# Mutating a nanobody against a phage-related protein

The starting design is a nanobody of 112 residues, modelled against one face of a phage-related protein from Pseudomonadota. Every structure and binding effect here is a prediction, and none has been measured.

Target sequence: MPTNTLVVADVTVRQDSQGRFNLNDLHTAAGGLKKHQPSNWLRSEQAVDLIAELDIPGIPGVSRIRGRSGGTFVVKELVYAYAMWISPKFHLEVIRSYDRLATKGVAVHHTAAEDVLNDPLKYMGAILDQARELQVM

Starting nanobody: EVQLVESGGGLVQAGGSLRLSCVASGINVRRGEFAWYRQPPGNERDWVATIFFSQIDYADSVKGRFTVSRDNAKNTLYLQMNSLEPEDTATYYCWDDGEDIWGQGTLVTVSS

Structure prediction before any mutation:
């Protein structure tokens, strides 16, 4: 079965009971830079508009749980959007993968384009881990 | 510059209703987390309600009587207060989590 698990740098990003992902865990695992704090992104016009577009009655795209085990939990679409906001490399790969699909169909090969389409969360996790490692170098 | 301005307070008889407004400037009310607090005379400031995107939470003492809403076009948060009791007498404040900014407050007095 396809896994719905997000792992970055050996850290498993927590999910709530509805399968939404903890953005605070993702931020920490991706390097924890102050400029990438989830609260900064969530207040941006782009993120607010995207959340409003996701608004379906009974299915909140964003939820906050207070306390030590809490944080801000978001649906998978917002996980991708946040990752694109913090990683230009991931952002560009998503754009290019869409363009290839829209103009040529899916080209099956053993590289990044196939990984983006077949297992998007795993691919995203790998890119964010790679970006964090470059910051250390 | 971020500012929050409350209005709509006044004197009302027990059982009555009031709607408070919190007009924001320098920040969009669609963003982040906003809250309503109240300070009864001679007491500490108490949490009333929080709005975070589509998630709204209420203090037990006001559940079923108070409703938070927002009007994005007017950049305004509302607190609809129904079935008011003398214990609801307080200065009501809106608060923005992102900037940690408070409004100046609006006084609500509920007479018995």
């Amino acid at each position: 079965m396809p896994t719905n698990t997000l792992v970055v740098a050996d850290v498993t990003v927590r999910q709530d009971s509805q399968g939404r992902f903890n953005l605070n865990d993702l931020h920490t695992a991706a390097g924890g830079l102050k400029k990438h704090q989830p609260s900064n992104w969530l207040r941006s016009e782009q993120a607010v508009d995207l959340i409003a577009e996701l608004d379906i009655p009974g299915i909140p795209g964003v939820s906050r749980i207070r306390g030590r085990s809490g944080g801000t939990f978001v649906v998978k679409e917002l996980v991708y959007a946040y990752a694109m906001w913090i990683s230009p490399k991931f952002h560009l790969e998503v754009i290019r993968s869409y363009d290839r699909l829209a103009t040529k169909g899916v080209a099956v090969h053993h590289t990044a384009a196939e990984d983006v389409l077949n297992d998007p969360l795993k691919y995203m996790g790998a890119i964010l881990d790679q970006a964090r490692e470059l910051q250390v170098m | 510059e971020v500012q929050l301005v409350e209005s709509g307070g006044g004197l009302v008889q027990a059982g009555g209703s009031l709607r408070l407004s919190c007009v924001a400037s320098g920040i969009n009310v669609r963003r982040g987390e906003f809250a309503w607090y109240r300070q009864p005379p001679g007491n500490e400031r108490d949490w009333v309600a929080t709005i975070f995107f589509s998630q709204i939470d209420y203090a037990d003492s006001v559940k079923g009587r108070f409703t938070v809403s927002r009007d994005n076009a007017k950049n305004t948060l509302y607190l609809q207060m129904n079935s008011l009791e003398p214990e609801d007498t307080a200065t009501y404040y809106c608060w923005d989590d992102g900037e940690d900014i408070w409004g100046q407050g609006t006084l609500v007095t509920v007479s018995s």

Residues are numbered sequentially along each chain, not by an antibody scheme. In the nanobody's CDR1 loop, Arg30 and Arg31 reach the target's helical Glu45, Val48 and Asp49, while Glu33 pairs with its Arg64 and Arg66. In CDR2, Phe52 and Phe53 lie against a largely hydrophobic patch, and Gln55 hydrogen bonds to a target strand. Each variant mutates the best design so far, called the template, and is compared with it.

1. Does changing arginine 30 to glycine, phenylalanine 52 to methionine, phenylalanine 53 to leucine and aspartate 57 to glutamate favour binding? Arg30 forms a salt bridge with the target's Asp49, the rings cover its patch around Val62, and Asp57 has no steady partner. The set is predicted to disfavour binding strongly, and no reliable pose emerges. Losing a charge and both rings could explain it, though their effects can't be separated.

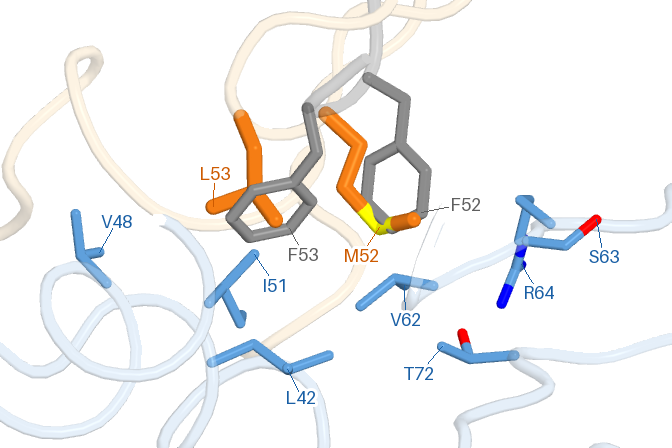
Phenylalanine 52 to methionine and phenylalanine 53 to leucine near Leu42, Ile51, Val62 and Arg64, with old side chains gray, new ones orange and target residues blue. Each close-up shows one of several predicted models, with close polar atoms joined by dashes; only those that persist from model to model count as bonds in the text.

2. How does phenylalanine 52 to leucine alone affect the favourability of binding? The ring rests on the target's Val62, Arg64 and Thr72. Predicted favourability goes down, and the pose becomes uncertain. Leucine is also hydrophobic, so this spot probably prefers the breadth of a flat ring.

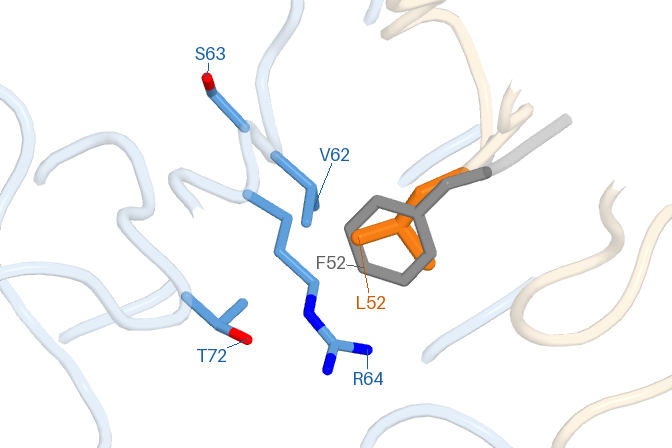
Phenylalanine 52 to leucine beside the target's Val62, Ser63, Arg64 and Thr72.

3. What happens if we go with arginine 31 to alanine? Arg31 pairs with the target's Glu45, hydrogen bonds to its Arg43 backbone and leans on Val48. Predicted binding is roughly unchanged, and the template stays. Ala31 simply nestles against Arg43. The lost polar contacts may have been worth little more than the cost of pulling them out of water.

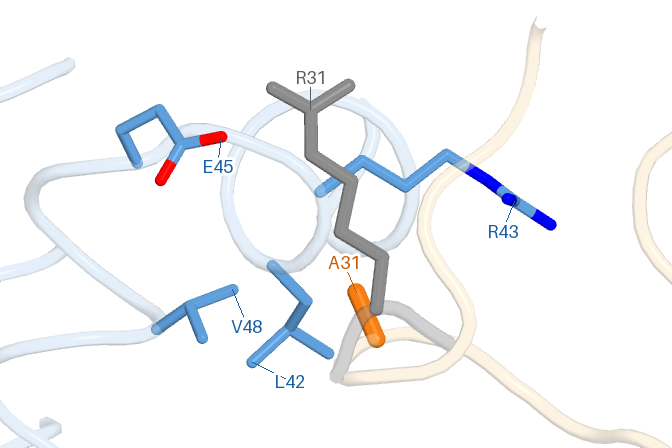
Arginine 31 to alanine near the target's Arg43, Glu45 and Val48.

4. Is binding favoured by arginine 31 to lysine, glutamine 55 to glutamate, aspartate 57 to arginine and aspartate 97 to glutamate? Arg31 pairs with the target's Glu45, Gln55 bonds to its Ser63 and Arg64 backbone, Asp57 lacks a steady contact, and Asp97 in CDR3 grazes Arg64. The prediction is favourable, and this becomes the template. Lys31 and Glu55 keep the old contacts, with Glu55 also packing on Pro60 and Ser63. Arg57 bonds to Ser63 and the Arg64 backbone, and the longer Glu97 forms a salt bridge with Arg64. Nearby, the binder's Ser54 gains a hydrogen bond to Asp55, and Phe53 reaches Val48. A fuller polar network probably helps, but no single mutation can take the credit.

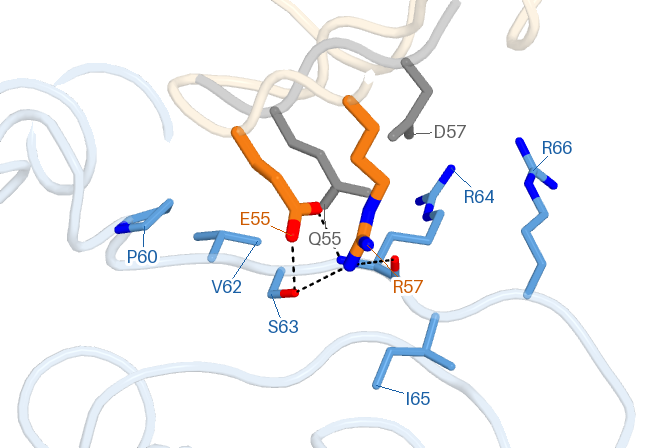
Glutamine 55 to glutamate and aspartate 57 to arginine along the target's Pro60, Ser63 and Arg64.

5. How does the favourability of binding respond to serine 54 to alanine? Ser54 touches and hydrogen bonds to the target's Asp55. Computed favourability is essentially unaffected, so the serine stays. Ala54 packs against Asp55 and Pro60, which may make up for the missing bond.

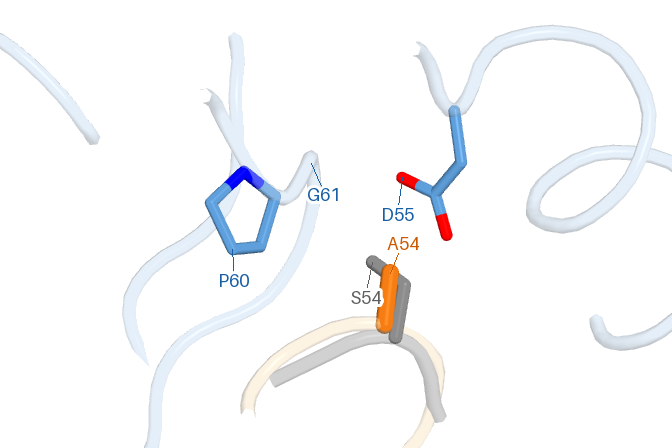
Serine 54 to alanine beside the target's Asp55, Pro60 and Gly61.

6. What becomes of binding with arginine 30 to serine? In this template, Arg30 pairs with the target's Glu45 and Asp49 and lies across Val48. Predicted binding gets much weaker, with no dependable pose. Serine has neither the charge nor the reach for this acidic helix, which suggests that Arg30 is an anchor.

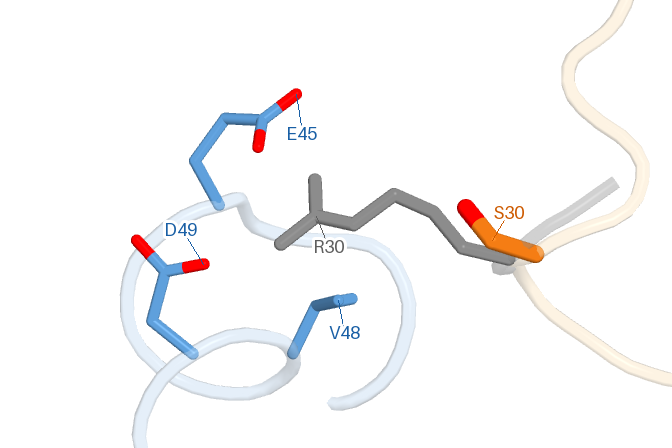
Arginine 30 to serine facing the target's Glu45, Val48 and Asp49.

7. Does phenylalanine 34 to histidine favour or disfavour binding? Phe34, in CDR1, makes no steady contact with the target. The mutation is predicted to favour binding and joins the template. His34 has no steady partner either, while Lys31 loses its packing on the target's Val48 and Phe52 its packing on Ser63. The contacts don't explain this gain.

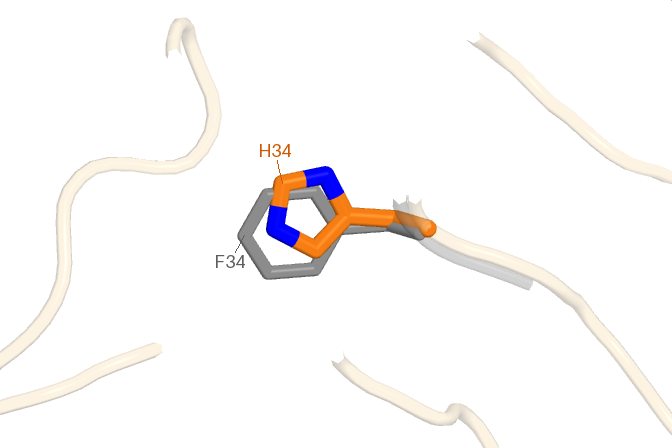
Phenylalanine 34 to histidine, with no target residue close enough to draw.

8. How is favourability affected by arginine 30 to histidine, phenylalanine 52 to methionine, phenylalanine 53 to tyrosine and serine 54 to arginine? Arg30 holds the target's acidic helix, the rings cover its hydrophobic patch, and Ser54 bonds to Asp55. Predicted favourability falls sharply, and the pose is unreliable. Positions 30 and 52 have each proved sensitive alone, so they are plausible culprits.

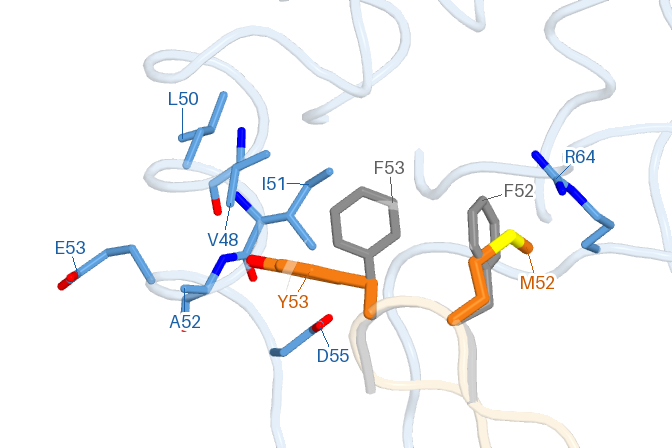
Phenylalanine 53 to tyrosine and phenylalanine 52 to methionine, laid onto the earlier design's pose, near the target's Val48, Ile51, Asp55 and Arg64.

9. What if we take asparagine 28 to aspartate and phenylalanine 53 to tyrosine? Asn28 has no steady contact, while Phe53 sits on the target's Leu42, Val48, Ile51 and Val62. Predicted binding improves, and both mutations carry forward. Tyr53 still packs on Leu42 and Ile51 and adds a hydrogen bond to the Leu42 backbone. Lys31 settles against Arg43 and Val48, gaining a backbone hydrogen bond to Arg43. Asp28 lands near the like-charged Glu45, so the tyrosine is the easier explanation, though it isn't tested alone.

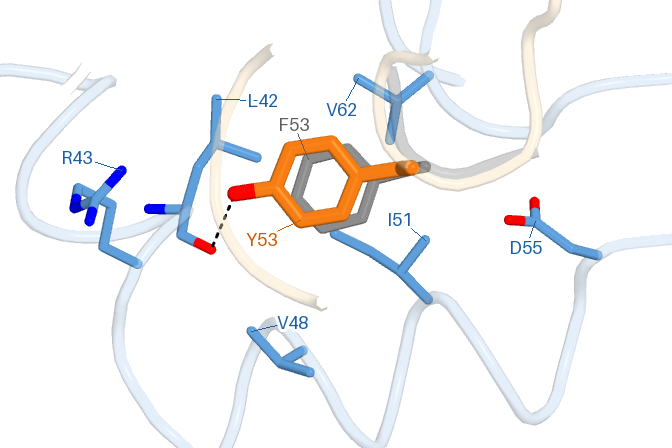
Phenylalanine 53 to tyrosine among the target's Leu42, Val48, Ile51 and Val62.

10. Do lysine 31 to leucine and arginine 57 to phenylalanine favour binding? Lys31 engages the target's Arg43, Glu45 and Val48, and Arg57 bonds to its Arg64 backbone. The pair is predicted to disfavour binding heavily, leaving no trustworthy pose. Neither new side chain can hydrogen bond. Since alanine was tolerated at 31 earlier, the trouble may be leucine's branched bulk, the ring at 57, or both.

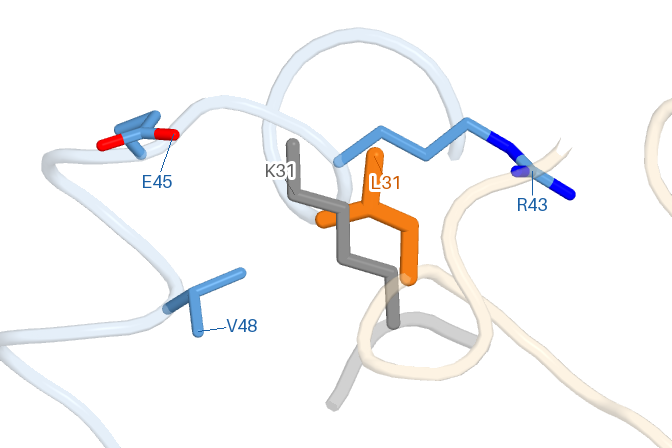
Lysine 31 to leucine near the target's Arg43, Glu45 and Val48.

11. Where does favourability go with aspartate 28 to arginine, glycine 32 to serine, tyrosine 53 to lysine and glycine 98 to serine? Asp28 is near the target's Glu45, both glycines brush its Arg43, and Tyr53 rests on Leu42 and Ile51. Computed favourability goes far down, and the pose is unresolved. Trading a ring for a charge on a hydrophobic patch is one likely cost among these changes.

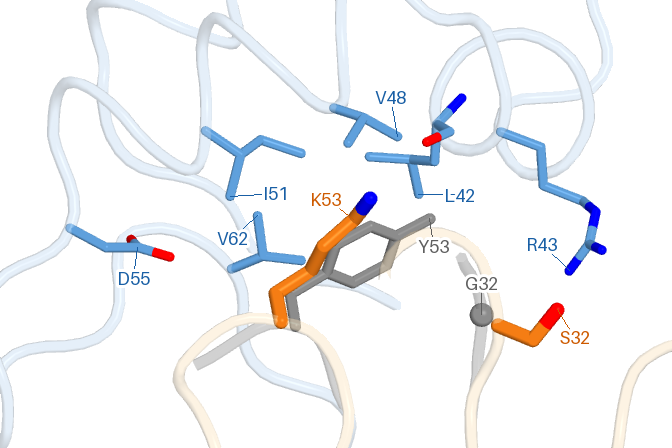
Tyrosine 53 to lysine and glycine 32 to serine, laid onto the earlier design's pose, near the target's Leu42, Arg43 and Ile51.

12. What happens to binding with glycine 32 to proline and glutamate 33 to phenylalanine? Gly32 only skims the target's Arg43, while Glu33 forms salt bridges with Arg64 and Arg66. Predicted binding gets much weaker. Pro32 packs on Arg43 and makes a backbone hydrogen bond to it, and Phe33 lies on Arg64, but the salt bridges are gone. Lys31 loses its own backbone's bond to Arg43, and Tyr53 shifts from Leu42 towards Val48 and Val62. The new packing apparently can't repay the lost charge pairing, and proline may also distort the loop.

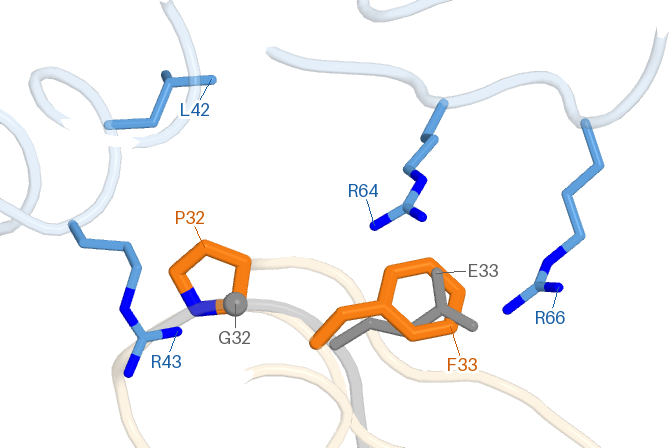
Glycine 32 to proline and glutamate 33 to phenylalanine beside the target's Arg43, Arg64 and Arg66.

13. Is binding favoured when glycine 32, phenylalanine 52, tyrosine 53 and glutamate 97 all go to arginine? Gly32 is beside the target's Arg43, the rings cover its hydrophobic patch, and Glu97 pairs with Arg64. Binding is strongly disfavoured in the prediction, with no convincing pose. The target already presents Arg43, Arg64 and Arg66, so repulsion probably compounds the loss of the rings.

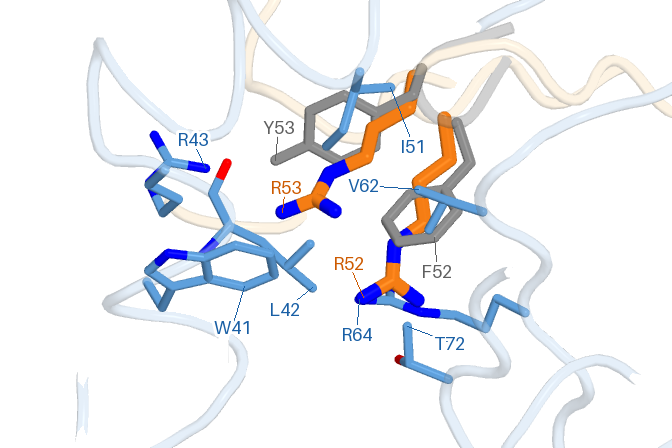
Phenylalanine 52 and tyrosine 53 to arginine, laid onto the earlier design's pose, near the target's Leu42, Ile51, Val62 and Arg64.

14. How does favourability change with arginine 30 to serine, lysine 31 to leucine, arginine 57 to aspartate and glutamate 97 to aspartate? The first two pair with the target's Glu45, and the others hold Arg64 by its backbone and side chain respectively. Predicted favourability drops steeply, and no firm pose appears. Serine at 30 was costly alone, and here Glu45 loses both its positive partners.

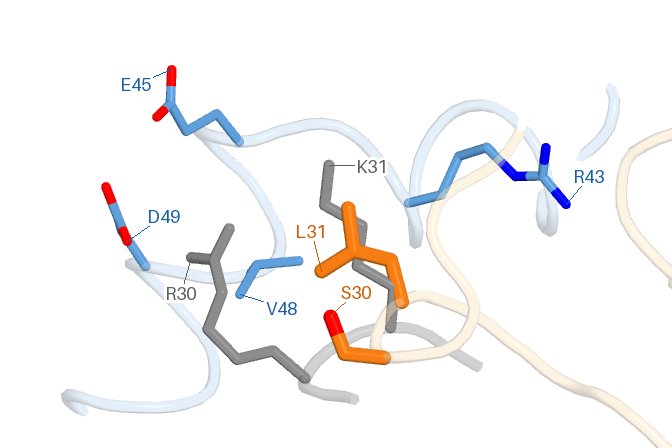
Lysine 31 to leucine and arginine 30 to serine facing the target's Arg43, Glu45, Val48 and Asp49.

15. What follows from arginine 30 to serine together with serine 54 to aspartate? Arg30 contacts the target's Glu45 and Val48, and Ser54 bonds to its Asp55. Predicted binding weakens greatly. Asp54 packs on Ile51 and Pro60 and hydrogen bonds to the backbone of Gly61 and Val62. Ser30, however, hardly reaches Val48, and Lys31 loses its own backbone's bond to Arg43. The new CDR2 contacts seem unable to replace the arginine.

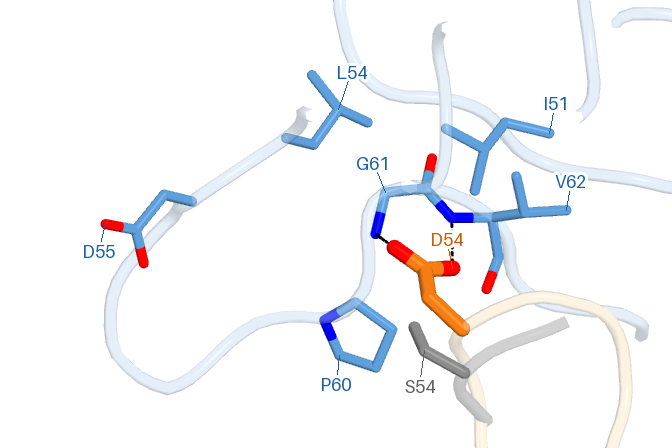
Serine 54 to aspartate near the target's Ile51, Asp55, Pro60, Gly61 and Val62.

16. Does tyrosine 53 to glycine favour or disfavour binding? Tyr53 packs on the target's Leu42 and Ile51 and bonds to the Leu42 backbone. The mutation is predicted to disfavour binding severely, and the pose can't be trusted. Removing the side chain probably uncovers the hydrophobic patch and may loosen the loop.

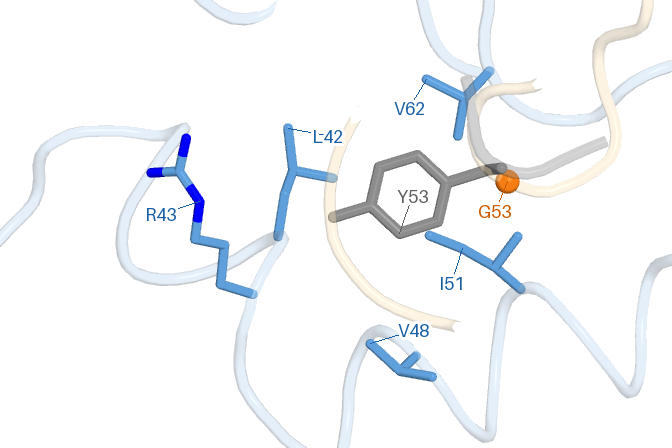
Tyrosine 53 to glycine beside the target's Leu42, Ile51 and Val62.

17. How is favourability affected by tyrosine 53 to phenylalanine and arginine 57 to asparagine? The old side chains hydrogen bond to the target's backbone, at Leu42 and Arg64 respectively. Predicted favourability goes down. Phe53 packs on Leu42, Ile51 and Val62 but has no hydroxyl, and the shorter Asn57 finds no steady partner. Either lost bond could account for the decline.

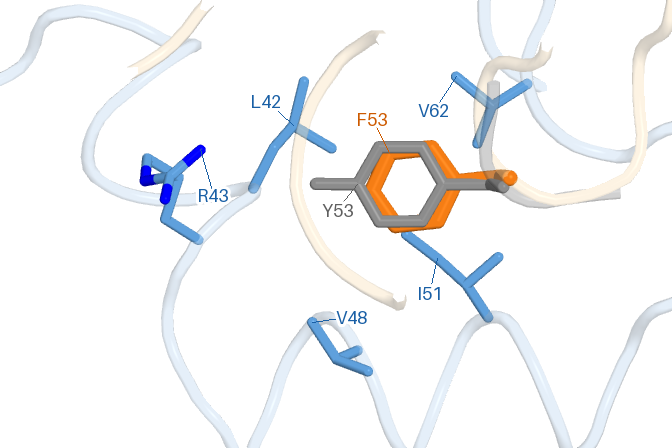
Tyrosine 53 to phenylalanine among the target's Leu42, Ile51 and Val62.

18. What happens if we go with arginine 30 to histidine, glycine 32 to alanine, tyrosine 53 to phenylalanine and glutamate 55 to serine? These residues meet the target at Glu45 and Val48, faintly at Arg43, at Leu42 and Ile51, and at Pro60, Ser63 and Arg64, respectively. Predicted binding gets far weaker, without a credible pose. Histidine, shorter and mostly neutral, is probably a poor stand-in for Arg30, though the other mutations may contribute.

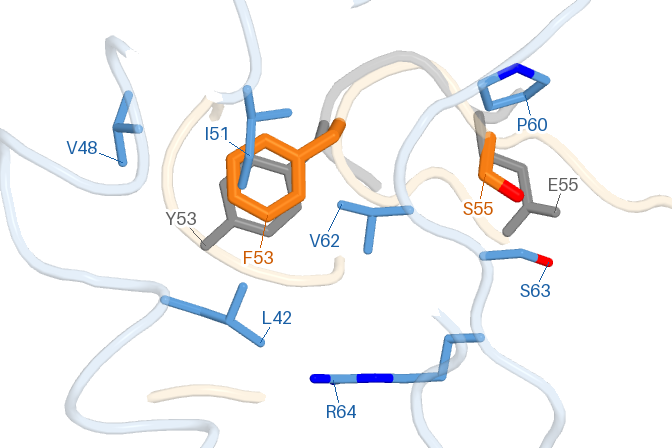
Tyrosine 53 to phenylalanine and glutamate 55 to serine near the target's Leu42, Ile51, Pro60, Ser63 and Arg64.

The best design is variant 9, which has a confidently modelled interface and is predicted to bind far better than the start. It carries Lys31, Glu55, Arg57 and Glu97 from variant 4, His34 from variant 7, and its own Asp28 and Tyr53.

Final nanobody: EVQLVESGGGLVQAGGSLRLSCVASGIDVRKGEHAWYRQPPGNERDWVATIFYSEIRYADSVKGRFTVSRDNAKNTLYLQMNSLEPEDTATYYCWDEGEDIWGQGTLVTVSS

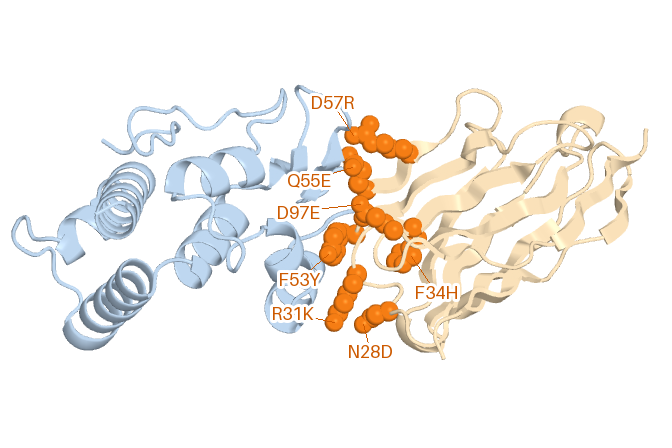
The whole final complex, with the target pale blue, the binder pale orange and side chains that differ from the start as orange spheres.

For this target, the predictions favour aromatic packing flanked by matched charges. The clearest evidence is for the binder's Arg30, long and positive against the target's Glu45 and Val48, Phe52 on Val62 and Arg64, and a ring at 53 on Leu42 and Ile51, where tyrosine can also bond to the backbone. Evidence from combined mutations supports glutamates at 33 and 97 facing the target's arginines, and long hydrogen-bonding side chains at 55 and 57 along its strand. Positions 31 and 54 each tolerate alanine, and histidine at 34 is favoured for reasons the contacts don't reveal.

The predictions argue against shortening Arg30, removing either ring, or crowding positive charge near the target's arginines. Leucine at 31 and replacements for Gly32 also call for caution, although they appear only alongside other mutations.